# Minibinder variants against a Methylococcus conserved domain protein

An aspartate in a helix near the target's C-terminus marked this site, placing a negative charge directly beside a leucine. The target was a conserved domain protein from Methylococcus, possibly one domain of a longer chain, and the binder was an 88-residue helical minibinder.

Target sequence: MKIKLLAGAALGISLAAAADDPARCYNIRDPDLRNACLADTRGDKSRCYSIQDPDAKQLCLARLTGDKSRCYNVRDKDLRAACLAGMGR

Starting binder sequence: MSAALLVIVALYFKEARKGKTKEEILNLYKDDLTKFDIKTYRSFVKQLEELIEKMKKKGVKTKLAKAKVELLEFLRSFFKKKAEKKEQ

Predicted structure:
């Protein structure tokens, strides 16, 4: 039982998200979308705090921090459910 | 689901609660929605398909729930066209 360590597990994640250029986010005019784009591409939760829409902010923070408790601050029930399911378990 | 897609959907649902049509909402954000790359569009399509399926399994009984599903399907179609167009 000596090969359960999968050295290649990180490969796909970095290519999918990090390969997207954060500079592309600055072409987005809506500030909430721009900050969400930057949060995703840089892994930077501080950008979530600049989002003004309350549900969007909490969804961003929940995603970037892995903090399921933030999902319960989302007022829209369908987005709250998606948040809880997307955090896993 | 990526933070960007979650925020897109949150903004769409907000505008739908104001009574805007799916076409009006797309028009508000259309230019910004063109700023993603093909890998992101493909990811958005897959994530939206999963969300739409989960919402339909819960039952689409209210007019708001129906409107939300219609918005998501419209958005998925938009991103799918973007993913296909760039593959040419």
């Amino acid at each position: 039982m000596k090969i359960k360590l999968l050295a290649g597990a990180a490969l796909g994640i970095s290519l999918a998200a990090a390969a997207d250029d954060p500079a592309r986010c600055y072409n987005i005019r809506d500030p909430d979308l721009r900050n969400a784009c930057l949060a995703d591409t840089r892994g930077d939760k501080s950008r979530c705090y600049s989002i003004q829409d309350p549900d969007a902010k909490q969804l961003c923070l929940a995603r970037l921090t892995g903090d399921k408790s933030r999902c319960y601050n989302v007022r829209d029930k369908d987005l709250r459910a998606a948040c809880l399911a997307g955090m896993g378990r | 689901m990526s933070a960007a897609l979650l925020v897109i959907v949150a903004l769409y649902f907000k505008e739908a609660r104001k009574g805007k049509t799916k076409e009006e909402i797309l028009n508000l954000y259309k230019d910004d929605l063109t700023k993603f790359d093909i890998k992101t569009y493909r990811s958005f399509v897959k994530q939206l398909e999963e969300l739409i399926e989960k919402m339909k399994k819960k039952g689409v009984k209210t007019k708001l729930a129906k409107a939300k599903v219609e918005l998501l399907e419209f958005l998925r179609s938009f991103f799918k066209k973007k993913a296909e167009k760039k593959e040419q």

That aspartate, Asp78, formed an acidic patch with the target's Asp76, facing the binder's Arg17, Lys58 and Lys68. Binder helix 1 lay across the target's Leu33, Ala36, Ala56, Leu59 and Leu79, while helix 2 met the target loop around Ile28. All structures and binding changes described here came from computational prediction, with no laboratory measurement. Each mutation was made on the best design so far.

## 1. R17N

R17N, in binder helix 1, left predicted binding about the same. Arg17 had formed a salt bridge with the target's Asp76, which the shorter, neutral asparagine hardly reached. That bridge appeared dispensable, but without a gain the mutation was not kept.

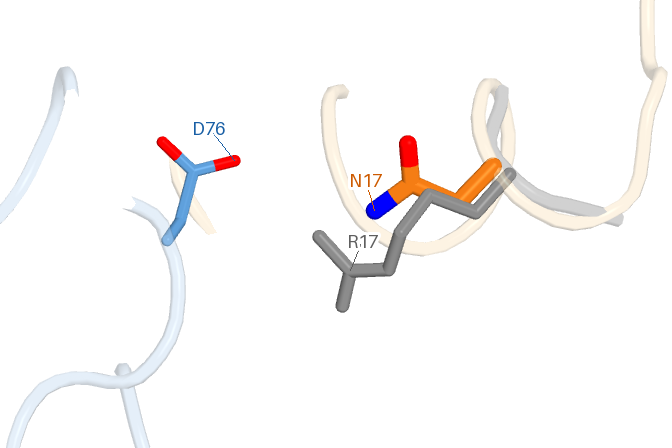
R17N beside target Asp76, with the old side chain in gray, the new one in orange and the target in blue. Throughout, dashed lines are the polar contacts of just the one model drawn; only those that persist from model to model count as bonds in the text.

## 2. K68A

In helix 4, K68A was predicted to destabilize the complex. Lys68 had bridged the target's Asp76 and Asp78, whereas alanine offered only uncharged contact with Asp78. The binder's Arg17 picked up a salt bridge to Asp78 and other helix 1 contacts shifted, apparently without making up for the missing charge. Lysine stayed.

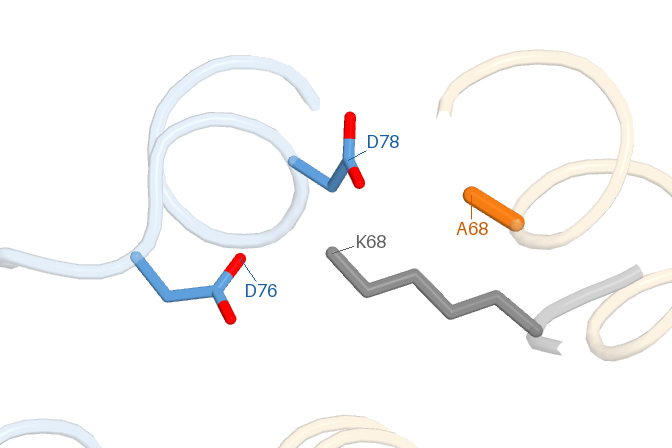
K68A with target Asp76 and Asp78.

## 3. F36Y

F36Y, in the loop after binder helix 2, was predicted to boost binding. Tyrosine preserved the ring's contact with the target's Ile28 and added a backbone-mediated hydrogen bond with target Arg24. Elsewhere, the binder's Tyr29 replaced its Val7 against target Leu33. Adding a polar group without giving up the aromatic surface may have suited this partly greasy, partly charged patch. The variant became the best design so far.

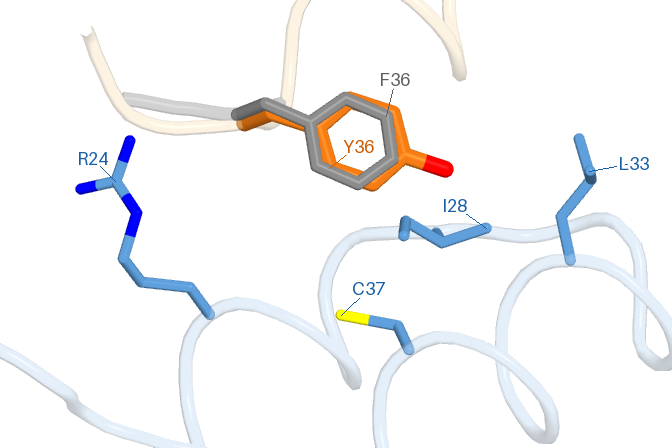
F36Y among target Arg24, Ile28, Leu33 and Cys37.

## 4. F13S

The helix 1 variant F13S came out behind in the prediction. Phe13 had rested against the target's Leu79, while serine lost that contact and only grazed target Asp76. A small polar side chain probably left the leucine poorly covered, and serine also tends to be less comfortable in a helix. Phe13 was retained.

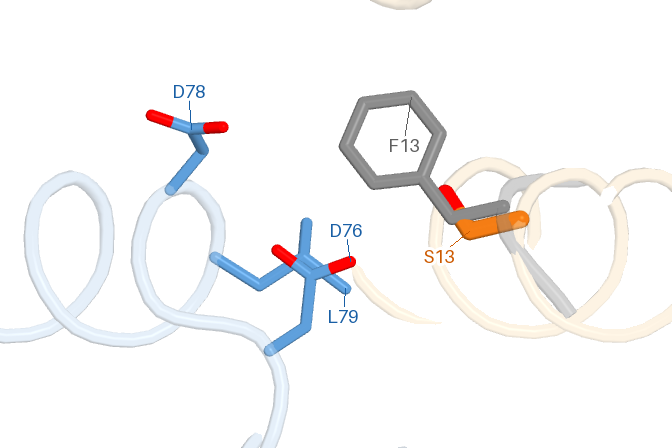
F13S near target Asp76, Asp78 and Leu79.

## 5. Y36E

Y36E, at the loop position changed earlier, was predicted to diminish binding. Glutamate formed a salt bridge with the target's Arg24 but gave up tyrosine's hydrogen bond and its contact with target Ile28. The binder's Lys35 also left Ile28, and its Lys14 lost a salt bridge to target Asp53. Since both phenylalanine and tyrosine had covered Ile28, a ring there seemed worth more than a new charge pair. Tyrosine stayed.

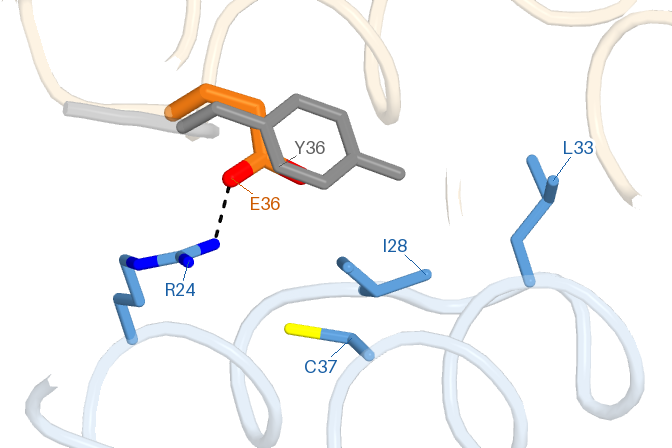
Y36E with target Arg24, Ile28, Leu33 and Cys37.

## 6. L6F

With L6F in helix 1, the prediction was essentially unchanged. Leu6 had touched the target's Leu59, and phenylalanine kept that contact while extending to target Ala82 and Cys83. There was evidently room for a ring, but the added contacts brought no clear benefit, and the mutation was set aside.

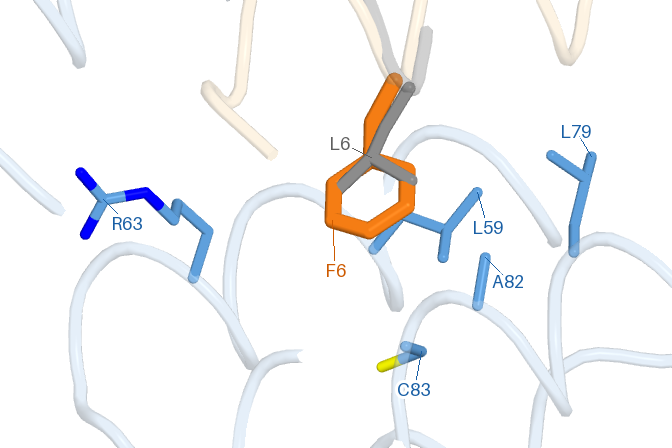
L6F among target Leu59, Arg63, Leu79, Ala82 and Cys83.

## 7. A4L

A4L, near the start of helix 1, was predicted to destabilize the complex. The backbone hydrogen bond to the target's Asp40 survived, and leucine added contacts with target Ala36 and Cys37. The binder's Val7 lost touch with target Asp32, while its Lys35 gained a hydrogen bond with target Arg24. These contacts did not clearly explain the result, although the extra bulk may have disturbed how the helix sat. Ala4 remained.

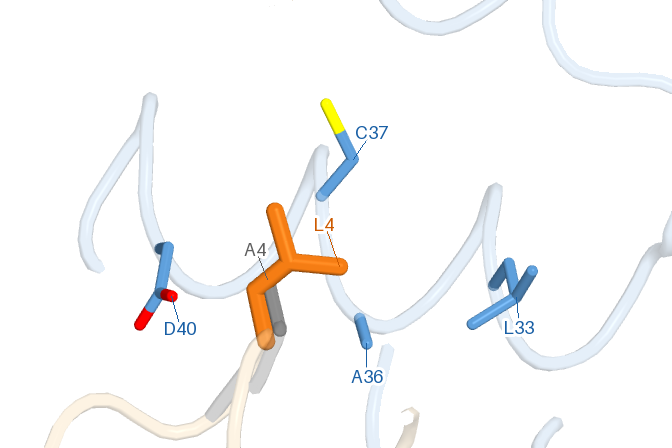
A4L facing target Leu33, Ala36, Cys37 and Asp40.

## 8. M55L

The helix 3 mutation M55L made no appreciable difference to predicted binding. Methionine and leucine both lay against the target's Asp78. They are nonpolar and similar in size, and neither can pair with a carboxylate, which may explain the tie. Met55 was left in place.

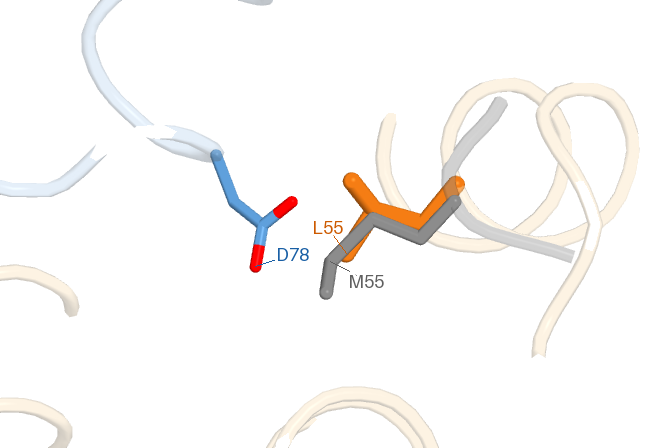
M55L next to target Asp78.

## 9. K54F

K54F, also in helix 3, came out ahead in the prediction. Lys54 had scarcely reached the target's Ala85, but phenylalanine settled against target Ala81, Ala82, Ala85 and Met87. The binder's Met1 also gained contact with Met87, including a hydrogen bond between their backbones, while its Val9 lost contact with target Leu79.

Alanines on neighboring helical turns make a shallow nonpolar surface, which probably suited a flat ring better than a charged, flexible chain. This variant, carrying F36Y and K54F, became the best design so far.

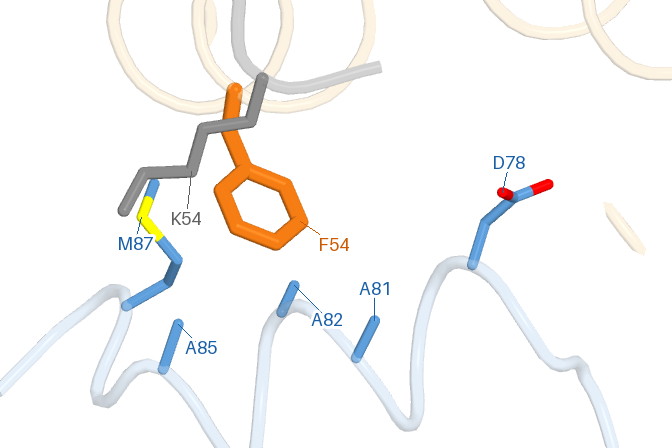
K54F with target Asp78, Ala81, Ala82, Ala85 and Met87.

## 10. M1Q

At the binder's N-terminus, M1Q came out level in the prediction. Met1 had made backbone hydrogen bonds with the target's Arg63 and Met87, whereas glutamine simply leaned on Arg63. New contacts, including a hydrogen bond from binder Ser2 to target Asp40, may have offset the loss. The mutation was not carried forward.

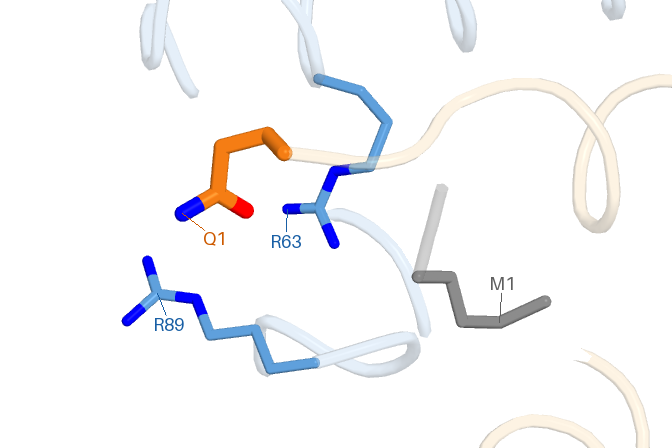
M1Q near target Arg63 and Arg89, with the old binder superimposed on the new pose.

## 11. K68W

K68W, in helix 4, was predicted to diminish binding sharply. Tryptophan hydrogen-bonded to the target's Asp78 and touched target Leu79, but the salt bridges to Asp76 and Asp78 were gone. The binder's Met1 also lost its hold on target Met87. Together with K68A, this suggested that the acidic patch needed a positive charge here, and fitting in a bulky indole may have added to the cost. Lys68 was kept.

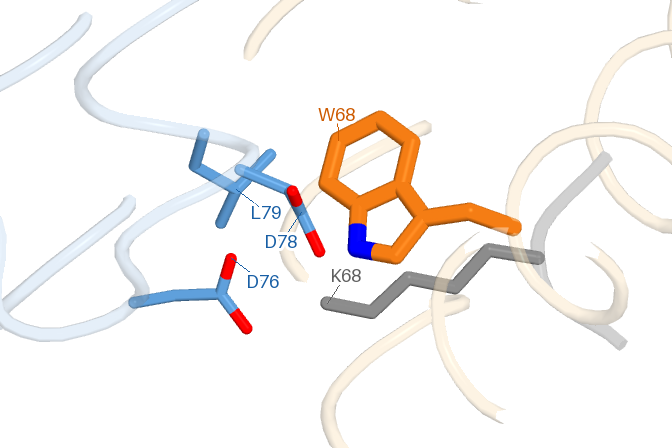
K68W beside target Asp76, Asp78 and Leu79.

## 12. K39A

Predicted binding held steady with K39A, early in helix 3. Lys39 had donated a hydrogen bond to the backbone of the target's Ala17, and alanine made no consistent target contact. A flexible lysine competing with water for such a bond may have contributed little. The best design so far was unchanged.

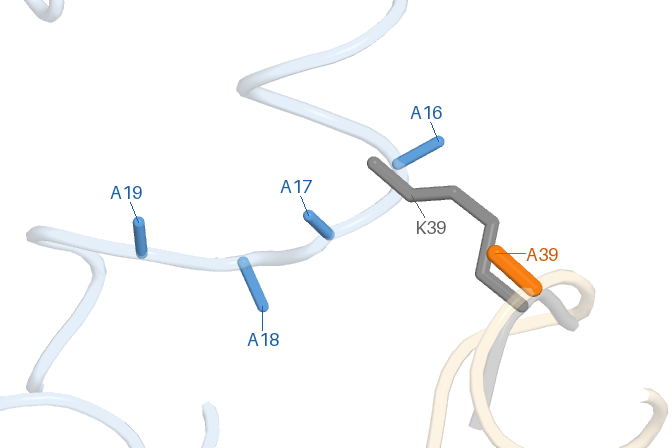
K39A opposite target Ala16, Ala17, Ala18 and Ala19.

## 13. D32Y

The helix 2 variant D32Y came out behind in the prediction. The binder's Asp32 had nestled against target Ile28 and Arg29 and hydrogen-bonded to the backbone of target Arg29 and Asp30. Tyrosine lost those bonds and lay against target Asp30 and Leu33, while the binder's Tyr29 lost its own contact with Leu33. A compact carboxylate probably matched the loop's backbone amides in a way the ring could not. Aspartate stayed.

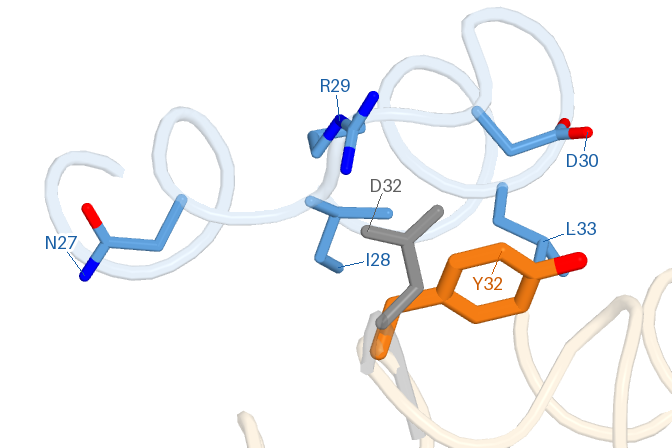
D32Y along target Asn27, Ile28, Arg29, Asp30 and Leu33.

## 14. D37N

D37N, in the loop between binder helices 2 and 3, was predicted to neither stabilize nor destabilize the complex. Asp37 had touched the target's Arg24 while sitting near the like-charged target Asp20. Asparagine removed that repulsion but kept only a faint contact with Arg24, so the effects may have canceled. It was not adopted.

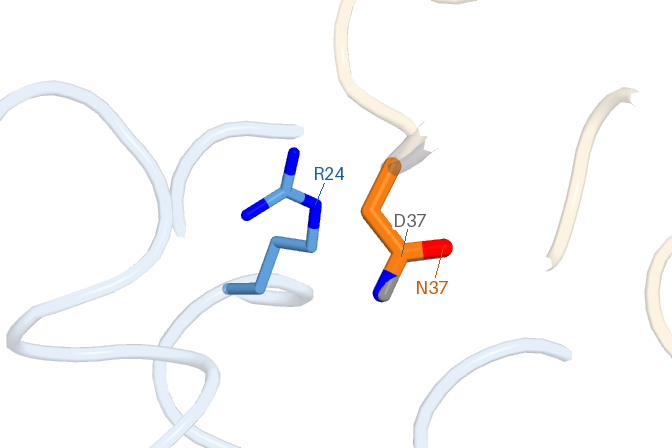
D37N beside target Arg24, with the old binder overlaid on the new pose.

## 15. L6I

In helix 1, L6I had little effect on predicted binding. Isoleucine kept leucine's contacts with the target's Leu59 and Arg63 and also reached target Gly88. As with phenylalanine earlier, the position seemed to accept a differently shaped hydrophobic side chain without rewarding it. Leu6 remained.

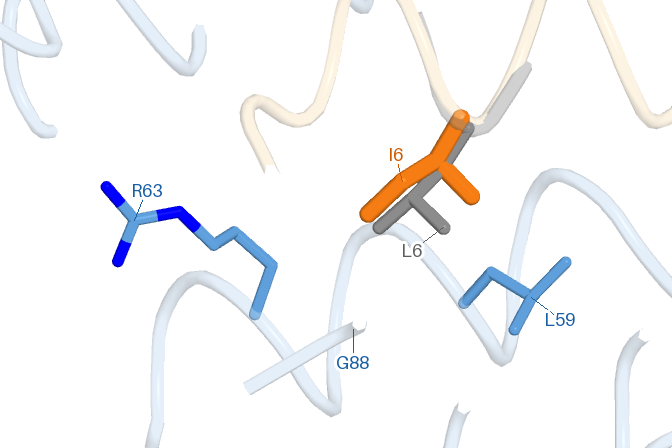
L6I with target Leu59, Arg63 and Gly88.

## 16. A10H

A10H, midway along helix 1, was predicted to destabilize the complex. Ala10 had sat against the target's Ala56. Histidine added a hydrogen bond to target Asp53 and contacts with target Asp55, Leu59 and Leu79, while the binder's Leu11 lost touch with Asp53. Burying a large polar ring in this close-fitting spot may have cost more than the new contacts returned. The mutation was dropped.

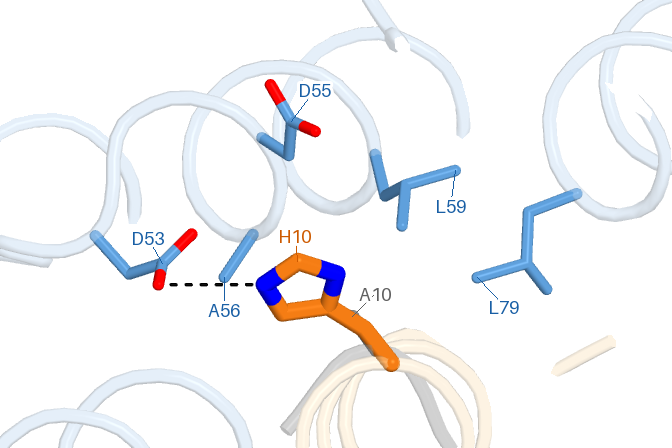
A10H among target Asp53, Asp55, Ala56, Leu59 and Leu79.

## 17. K35F

K35F, at the end of helix 2, drew even with the best design so far in the prediction. Phenylalanine touched the target's Asn27 and Ile28 just as lysine had, suggesting that this contact relied on side-chain surface more than on charge. Lys35 was retained.

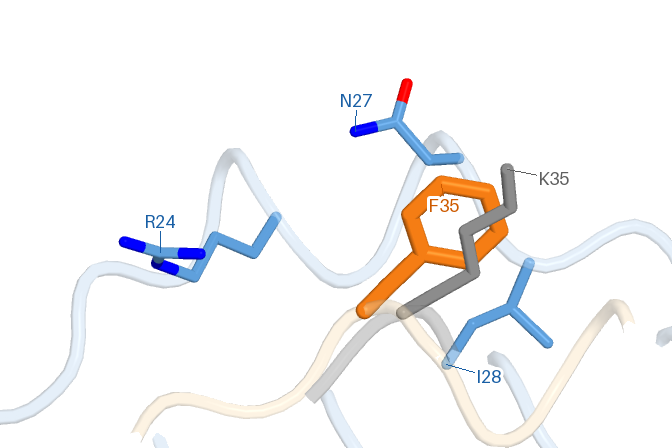
K35F near target Arg24, Asn27 and Ile28.

## 18. A10V

The helix 1 mutation A10V left predicted binding much as it was. Valine kept alanine's contact with the target's Ala56 and added target Asp55 and Leu79, while neighboring binder residues gained some contacts and lost others. Set against the histidine result, this suggested that a modest nonpolar enlargement was tolerated. Ala10 stayed.

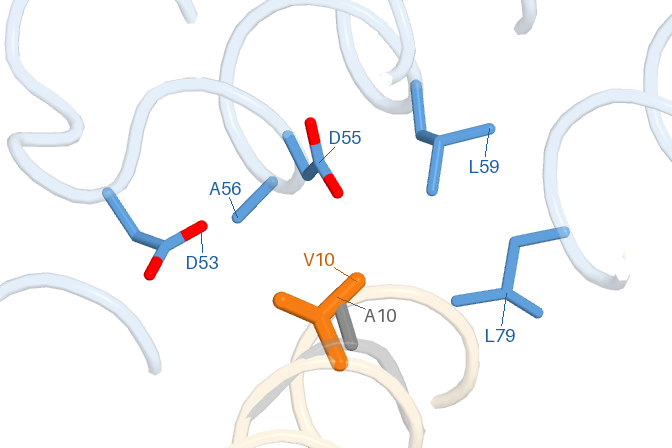
A10V with target Asp53, Asp55, Ala56, Leu59 and Leu79.

## The resulting design

The best design overall was variant 9, carrying F36Y and K54F. It came out far ahead of the starting binder in the prediction, with a confidently modeled interface.

Final binder sequence: MSAALLVIVALYFKEARKGKTKEEILNLYKDDLTKYDIKTYRSFVKQLEELIEFMKKKGVKTKLAKAKVELLEFLRSFFKKKAEKKEQ

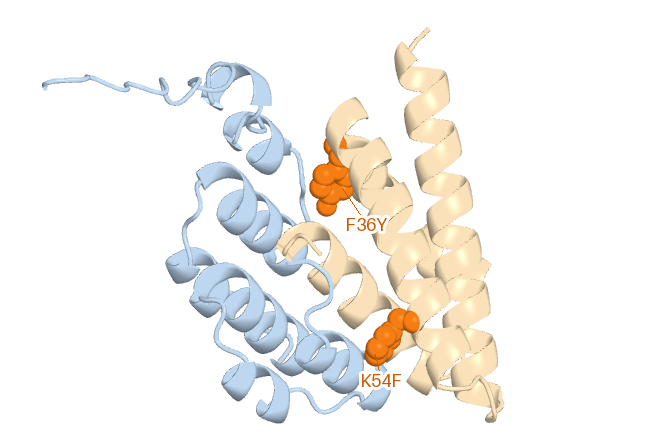
The whole final complex, with the target in pale blue, the binder in pale orange and the side chains changed by F36Y and K54F as orange spheres.

## What this target wanted from a binder

The predictions favored aromatic rings over the target's nonpolar patches: binder Phe54 on target Ala81, Ala82, Ala85 and Met87, binder Phe13 on target Leu79, and binder Tyr36 on target Ile28. Tyrosine's hydrogen bond with target Arg24 was absent from the final model, so the source of its advantage over phenylalanine remained uncertain.

They also favored specific polar anchors, namely a lysine at binder position 68 for the target's Asp76 and Asp78, and an aspartate at binder position 32 for the backbone of target Arg29 and Asp30. Where helix 1 ran close to the target, small nonpolar residues fared best, with alanine at position 4 and alanine or valine at position 10. Binder positions 1, 6, 17, 35, 37, 39 and 55 tolerated the substitutions tried, without gain.

The changes to avoid, by these predictions, were removing either polar anchor, replacing the rings at binder positions 13 and 36 with small polar or acidic residues, and putting bulky side chains at positions 4 and 10, even when they made additional contacts.